A binder for this site on the galactose-specific IIA component of a Streptococcus phosphotransferase system has to cover exposed hydrophobic side chains while accommodating the polar groups scattered among them. The surface is partly helix and partly loop, and any backbone or charged group that loses its water needs another partner. All structures and outcomes described here are computational predictions, and real binding may differ.

Target sequence: MFPNILFTEARTQPELFDLVASHLEKVGYVTQEYHQALVEREVVFPTGLKVDLKDGSDILYAAIPHTETKYCLVDQVVYVRNSQALTFKHMINPEEDCLVTDFFFIINSQNEGQTTILSNLITFFITKGNLSYLASLKDDKQAISNYLIEKGVFQHD

Starting binder, a 67-residue minibinder: QESEKEKRVRELREKVEEIIDEISKKSGGKSRERILEYLESILKDEKFDDADEEALKIAIKILLLNQ

The two are predicted to dock like this:
């Protein structure tokens, strides 16, 4: 069972958030208020990332949707891969679009935990080859889980 | 007299300011205030002026990724 890995076929950001929030509520990770909080926060603080290592590597995109801690019941990162790219706004330059297929939902119930999660995620994104290797694992949830644990993105048991 | 820890924090703050300036110039005017508001939100409301060494290091990573 891999509650922290989800493959979706959403056509829009609202559809993605509906599917993922429903899953997160079902597995007991978030409160029922989480979905609305997620939607509202993304409007104010977009989470799209452009990963350009400026070393000849392909430019890749990711997003890190998250909410305030009061909507979270556990401390987990949930990896979602969507079948098609979805437009997210860039976190620093909201006029810029990010075409994202790989989403890392941060579920964090502790005030002091998000800094560590964020550091591990950013380090993962800026390390050459990590995002492309993750994509190469296709739908092998066990391999994806093992890899993300190894890279510090998922917590150990 | 400035301790070694205080020197490291000051140098990290200076680096953050340098990168924010670079982003603002390149983006045609993204405000410093918008960038700081985002950093404070993602670092769980820790004010930049009060940010400790670890928060500043993460801020630099985020800013460089978005440069």
């Amino acid at each position: 069972m891999f509650p922290n890995i989800l493959f979706t076929e959403a056509r829009t950001q609202p559809e993605l958030f509906d599917l993922v929030a429903s899953h997160l509520e079902k597995v007991g990770y978030v409160t029922q208020e989480y979905h609305q909080a997620l939607v509202e926060r993304e409007v104010v603080f977009p989470t799209g990332l452009k990963v350009d290592l400026k070393d000849g590597s392909d430019i890749l995109y990711a997003a890190i949707p998250h909410t305030e801690t009061k909507y979270c019941l556990v401390d987990q990162v949930v990896y979602v891969r969507n079948s098609q790219a979805l437009t997210f706004k860039h976190m620093i330059n909201p006029e810029e679009d990010c075409l994202v297929t790989d989403f890392f939902f941060i579920i964090n119930s502790q005030n002091e935990g998000q800094t560590t999660i964020l550091s591990n995620l950013i380090t993962f994104f800026i390390t050459k080859g990590n995002l492309s290797y993750l994509a190469s694992l296709k739908d092998d949830k066990q391999a994806i889980s093992n890899y993300l644990i190894e890279k510090g993105v998922f917590q150990h048991d | 007299q400035e301790s070694e820890k205080e020197k490291r924090v000051r140098e990290l703050r200076e680096k953050v300011e340098e990168i924010i300036d670079e982003i603002s110039k390149k983006s045609g005017g993204k405000s410093r205030e918008r960038i700081l508001e985002y950093l404070e939100s993602i670092l769980k409301d820790e004010k930049f002026d009060d940010a400790d060494e670890e928060a500043l290091k993460i801020a630099i990573k985020i800013l460089l990724l978005n440069q």

The starting binder engaged the target mainly through its second and third helices. Helix 2 lay against the target's F45, M91, I92 and Q114, while helix 3 ran along the target helix bearing T115, L118, S119, I122 and I126. Each step was made on the best design so far and compared with it. Changes always refer to binder residues.

The first step combined L43F in helix 2 with N66A near the end of helix 3. L43 had only grazed the target's L118, while N66 hydrogen-bonded to H90 and rested against H90, M91 and I92. The modelled interface improved greatly, and both changes were kept. F43 just reached T115, and A66 lay on I92, with a backbone hydrogen bond to N93. The binder's I23 also met I92, and its R34 switched from the backbone of V44 to that of M91 and I92. The smaller alanine may have let the binder settle around this target loop, though the two changes were not separated.

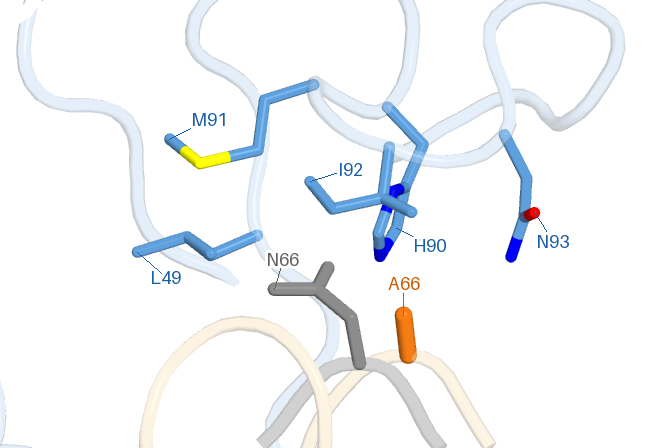
N66A beside target residues L49, H90, M91, I92 and N93, with the old side chain in gray, the new one in orange and the target in blue. These views use one predicted model apiece and draw its polar contacts as dashes; some don't hold up in repeat predictions, and the text doesn't count them.

Next came K44S, in the loop after helix 2, and I58H in helix 3. K44 had bonded to the backbone of the target's T67 and touched Q114, and I58 had covered T115, L118 and S119. The variant came out far behind in the prediction and could not be placed reliably on the target. Serine has little reach, and histidine brings a polar ring to an aliphatic contact, so either could have been responsible.

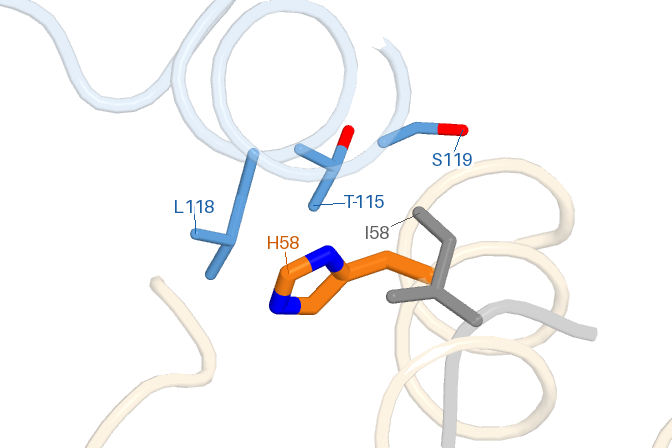
I58H with target residues T115, L118 and S119.

R34N and E54D shortened a side chain in each of the two contact helices. R34 had bonded to the backbone of the target's M91 and I92 and leaned on P94, while E54 lay against T115. The pair was predicted to destabilize the complex severely. Neither replacement held a steady contact, and the binder's I35 and L63 came away from I92, although its K30 picked up M91 and P94. Both new side chains were probably too short.

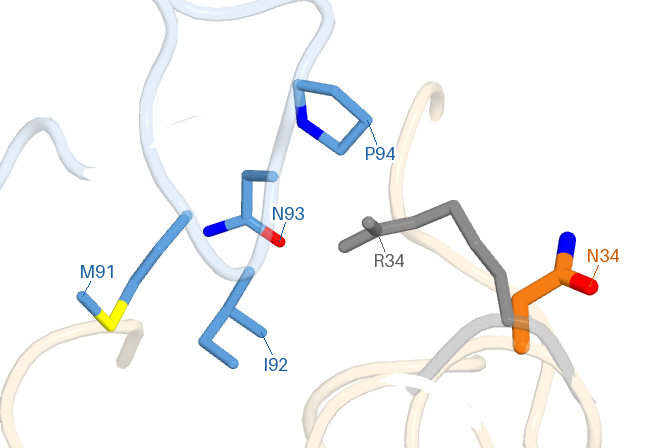
R34N beside the target loop of M91, I92, N93 and P94.

The following step paired K44N with L65I in helix 3. K44 had reached the target's T67 and Q114, and L65 had touched I126. Here the modelled interface deteriorated sharply. N44 touched N111 and I65 stayed on I126, but the binder's R34 returned to the V44 backbone and its I23 left I92. Some of the contacts gained in the first step were thus undone, suggesting that the binder had shifted.

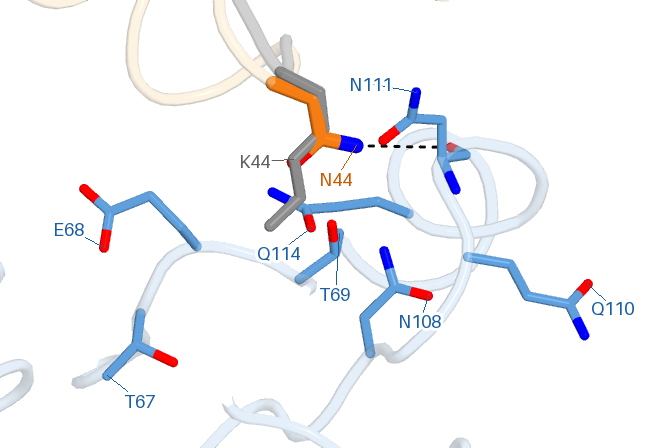
K44N among target residues including T67, N111 and Q114.

I42L in helix 2 was then tried with K61T in helix 3. I42 had rested on the target's L118, with a backbone hydrogen bond to Q114, and K61 had lain against I122. This design came out ahead in the prediction and became the best design so far. L42 kept the same partners, T61 reached I126 as well as I122, and the binder's F43 now sat against T115 and L118. Leucine's different branching may have helped seat its neighbor, or the compact threonine may have suited the two target isoleucines better than a charged lysine.

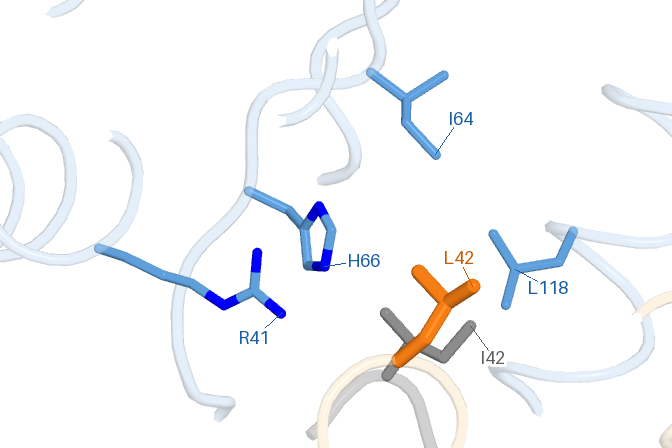
I42L with target residues R41, I64, H66 and L118.

L42Y and L63W put aromatic rings in place of two leucines. L42 had contacted the target's L118 and Q114, and L63, in helix 3, had touched I92. A large destabilization was predicted, with no dependable binding arrangement. One or both rings were probably too bulky for spaces that leucine already filled.

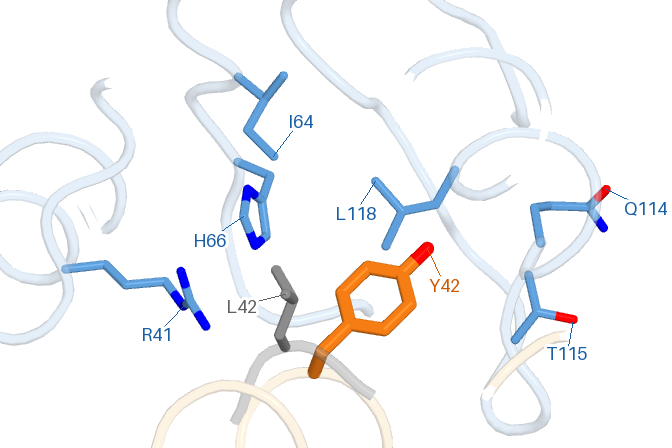
L42Y surrounded by target residues including H66, Q114 and L118.

Another step joined R34W to D52T. R34 had been bonded to the backbone of the target's M91 and I92, whereas D52, in the loop before helix 3, had no lasting target contact. The variant fell far behind in the prediction, and its position on the target was uncertain. Tryptophan cannot reproduce arginine's spread of hydrogen-bond donors, though removing D52 might also have disturbed the start of the binder's helix.

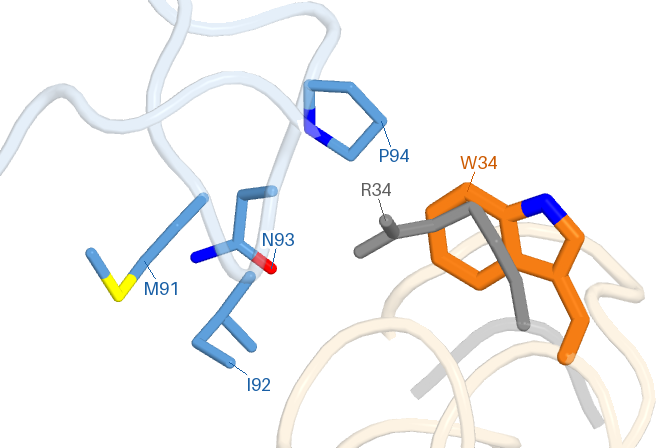
R34W laid onto the earlier design's pose, near target residues M91, I92, N93 and P94.

L42I and A66N restored two starting residues. L42 had lain on the target's L118, and A66 on I92 with a backbone bond to N93. The modelled interface deteriorated badly, leaving no well-defined complex. This supported the value of at least one of the earlier changes at these positions. Since the starting binder had docked with both I42 and N66, their fit apparently depended on the surrounding residues.

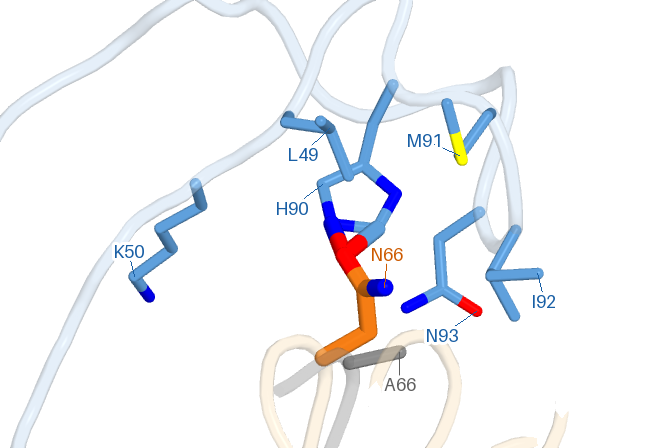
A66N with target residues including H90, M91, I92 and N93.

R34K and K44N followed, replacing the arginine on the target's M91–P94 loop and the lysine bonded to the backbone of T67. Together they were predicted to destabilize the complex. K34 found no steady partner, N44 touched Q114 without the bond to T67, and the binder's Y38 gained contact with I92 as I35 lost it. A positive charge alone was not enough to hold the loop from position 34, which suggests that arginine's shape and donors mattered.

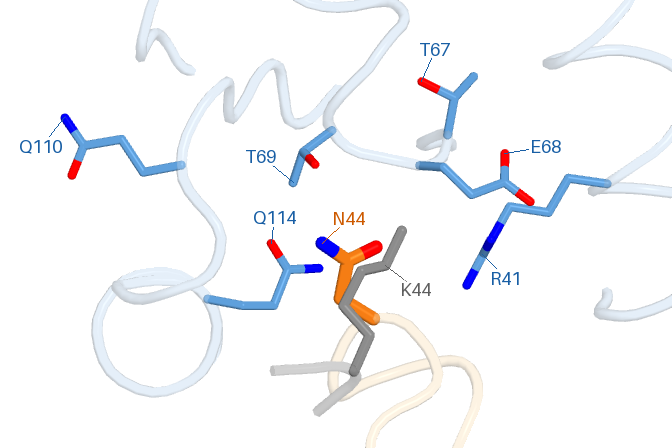
K44N near target residues including T67, T69 and Q114.

The next changes were I35L in helix 2, where isoleucine had touched the target's I92, and E54S, where glutamate had touched T115. In the prediction the result came out well behind, by a large margin. L35 still met I92, S54 only brushed T115, and the binder's K44 and I58 even added contacts. Reduced cover of T115 may have contributed, but the contacts did not explain so large a loss.

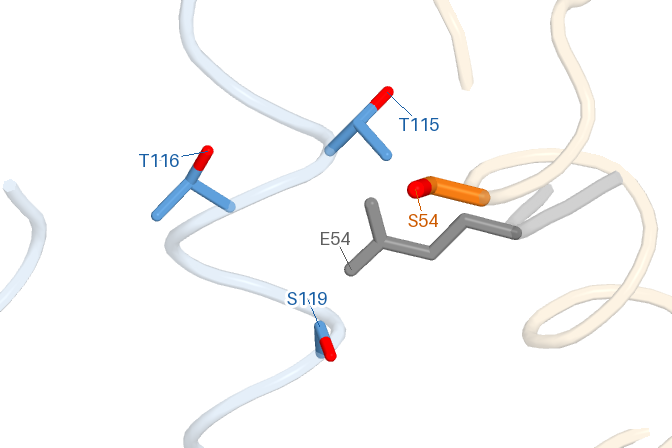
E54S facing target residues T115, T116 and S119.

L63M and Q67T altered the binder's C-terminal end. L63 had rested on the target's I92, and the backbone of Q67 had bonded to K54. The pair was predicted to be strongly destabilizing, and no reliable docking emerged. Flexible methionine may have supported I92 less well, or the β-branched threonine may have disturbed the terminal backbone.

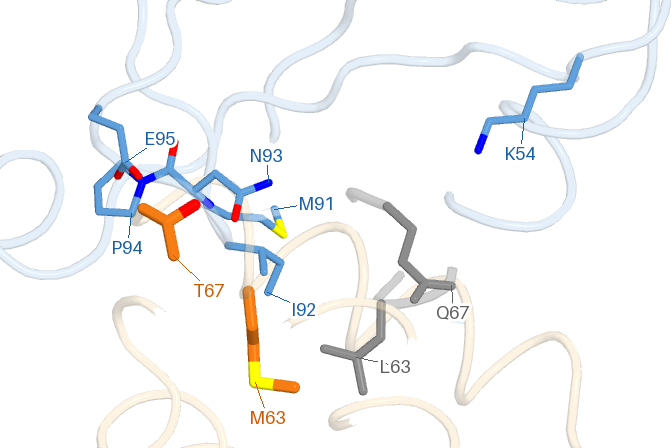
L63M and Q67T laid onto the earlier design's pose, with target residues including K54, I92 and N93.

Y38R in helix 2 came with K44L. Y38 had lain against the target's F45, P46 and M91 and bonded to the P46 backbone, while K44 had bonded to the backbone of T67. The modelled interface improved, and both changes were carried forward. R38 bonded to the backbone of I92 and leaned on P94, contacts that the binder's R34 gave up. L44 lay against N111 and Q114, the binder's L42 reached M91, and its S41 gained backbone hydrogen bonds with R41 and H66. Arginine thus appeared able to serve the same target loop from one helical turn farther along. Leucine may have covered the hydrocarbon parts of N111 and Q114 better than the short polar residues tried there, but neither change was tested alone.

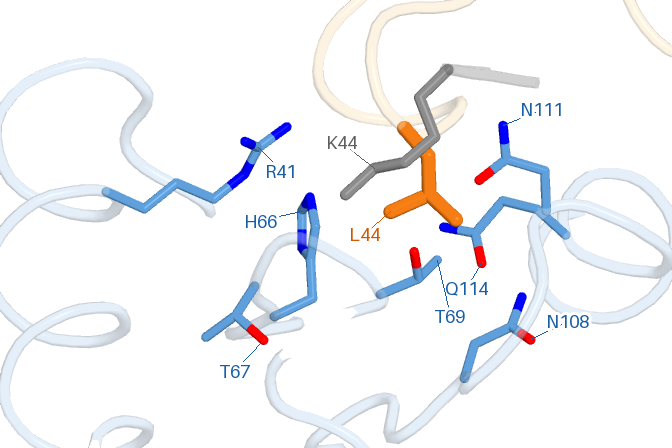
K44L with target residues including T67, N111 and Q114.

K30L, in the loop before helix 2, was then combined with E54K. K30 had made no steady target contact, and E54 had touched the target's T115. The variant came out far behind in the prediction, with no settled placement. This step alone could not distinguish the hydrophobic loop substitution from the charge reversal.

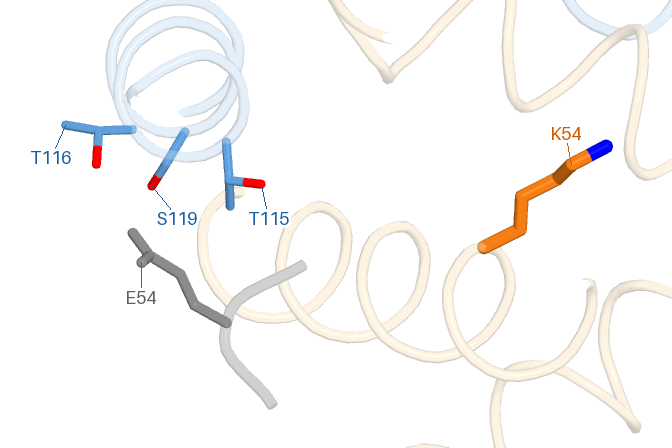
E54K laid onto the earlier design's pose, beside target residues T115, T116 and S119.

K30L was also paired with I58V, which trimmed an isoleucine that by then touched the target's S119. The modelled interface deteriorated greatly, and again the binder had no clear position. Valine might have left a gap, but K30L was common to both losses.

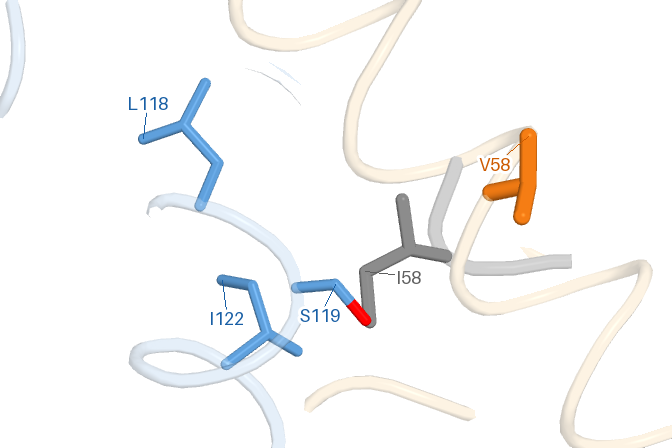
I58V with target residues L118, S119 and I122.

A further step took K30L with Q67L, at the terminal residue whose backbone had bonded to the target's K54. Severe destabilization was predicted, without a trustworthy complex. Leucine could in principle have made the same backbone bond, which added to the suspicion on position 30.

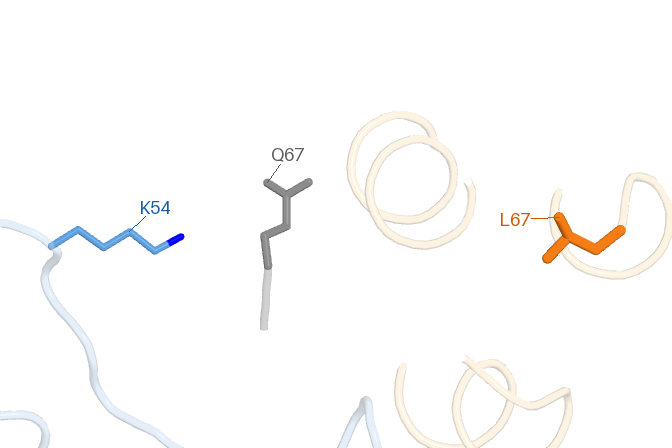
Q67L laid onto the earlier design's pose, next to target residue K54.

K30L then accompanied I60V in helix 3, and neither original residue had held a steady contact with the target. This design too fell far behind in the prediction and lacked a reliable placement. The interface contacts offered no explanation, so the cause may have lain in the binder's own loop shape or helix packing.

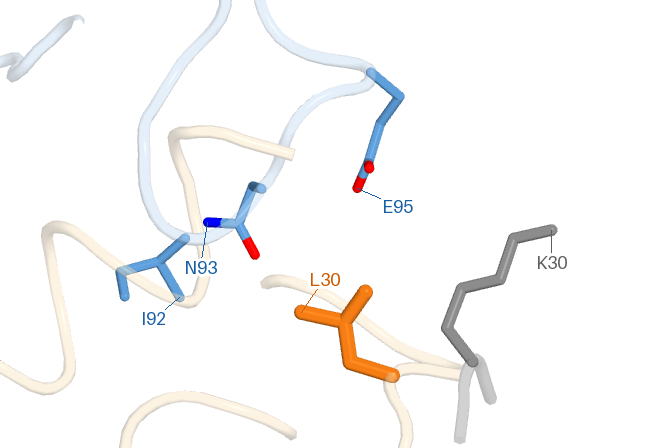
K30L laid onto the earlier design's pose, near target residues I92, N93 and E95.

E54K and I58V were tried together, at positions that had touched the target's T115 and S119 respectively. The modelled interface was essentially unchanged in quality, and the changes were not adopted. The binder's K54 stayed on T115 and added a hydrogen bond to T116, while V58 touched L118 and S119. Because this pair was tolerated, K30L was the likeliest cause of the large losses in which it took part.

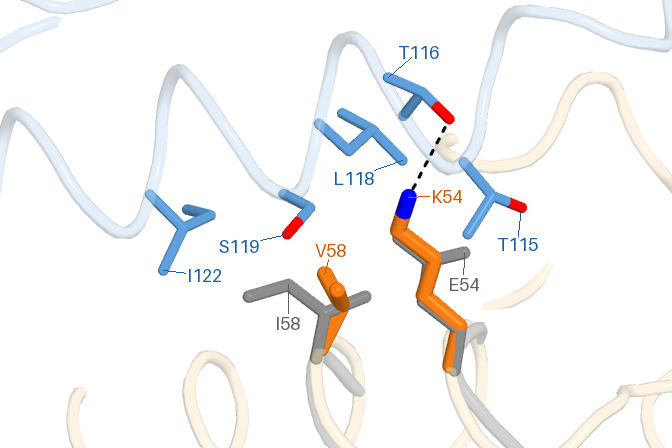
I58V and E54K with target residues T115, T116, L118, S119 and I122.

The best design overall carried Y38R, I42L, L43F, K44L, K61T and N66A. It came out far ahead of the start in the prediction, with a confidently modelled interface.

Final binder: QESEKEKRVRELREKVEEIIDEISKKSGGKSRERILERLESLFLDEKFDDADEEALKIAITILLLAQ

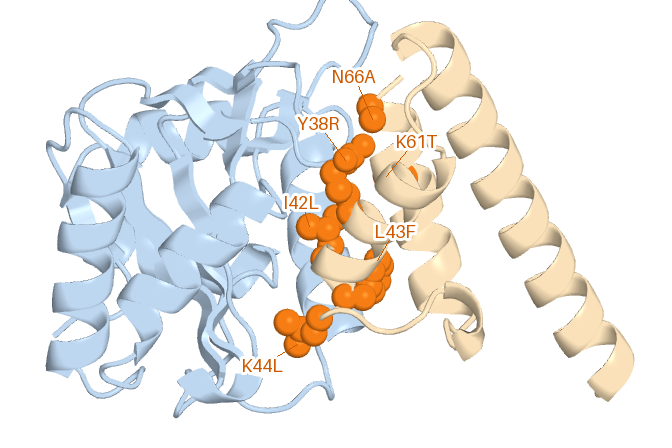
The whole final complex, with the target in pale blue, the binder in pale orange and the side chains that differ from the start as orange spheres.

The predictions favored a binder that gripped two parts of this target. On the loop, the target's I92 was enclosed by the binder's I23, I62, L63 and a small A66, with L42 on M91 and an arginine bonded to the loop backbone, first from position 34 and later from 38. Along the target helix, the binder's L44 covered N111 and Q114, F43 covered T115 and L118, and I58, T61, I62 and L65 continued over S119, I122 and I126. Position 54 appeared to need length more than a particular charge, and position 58 accepted isoleucine or valine. At the edges, the binder's D45 formed a salt bridge with R41, although it also lay near the like-charged E68, and the Q67 backbone held the target's K54.

Because changes came in pairs, the cautions are inferences. The predictions disfavored designs with aromatic bulk at 42 and 63, histidine at 58, short polar residues at 44 or 54, asparagine restored at 66, or R34 replaced while it was the arginine holding the loop. They most consistently disfavored leucine at 30, a position with no steady target contact.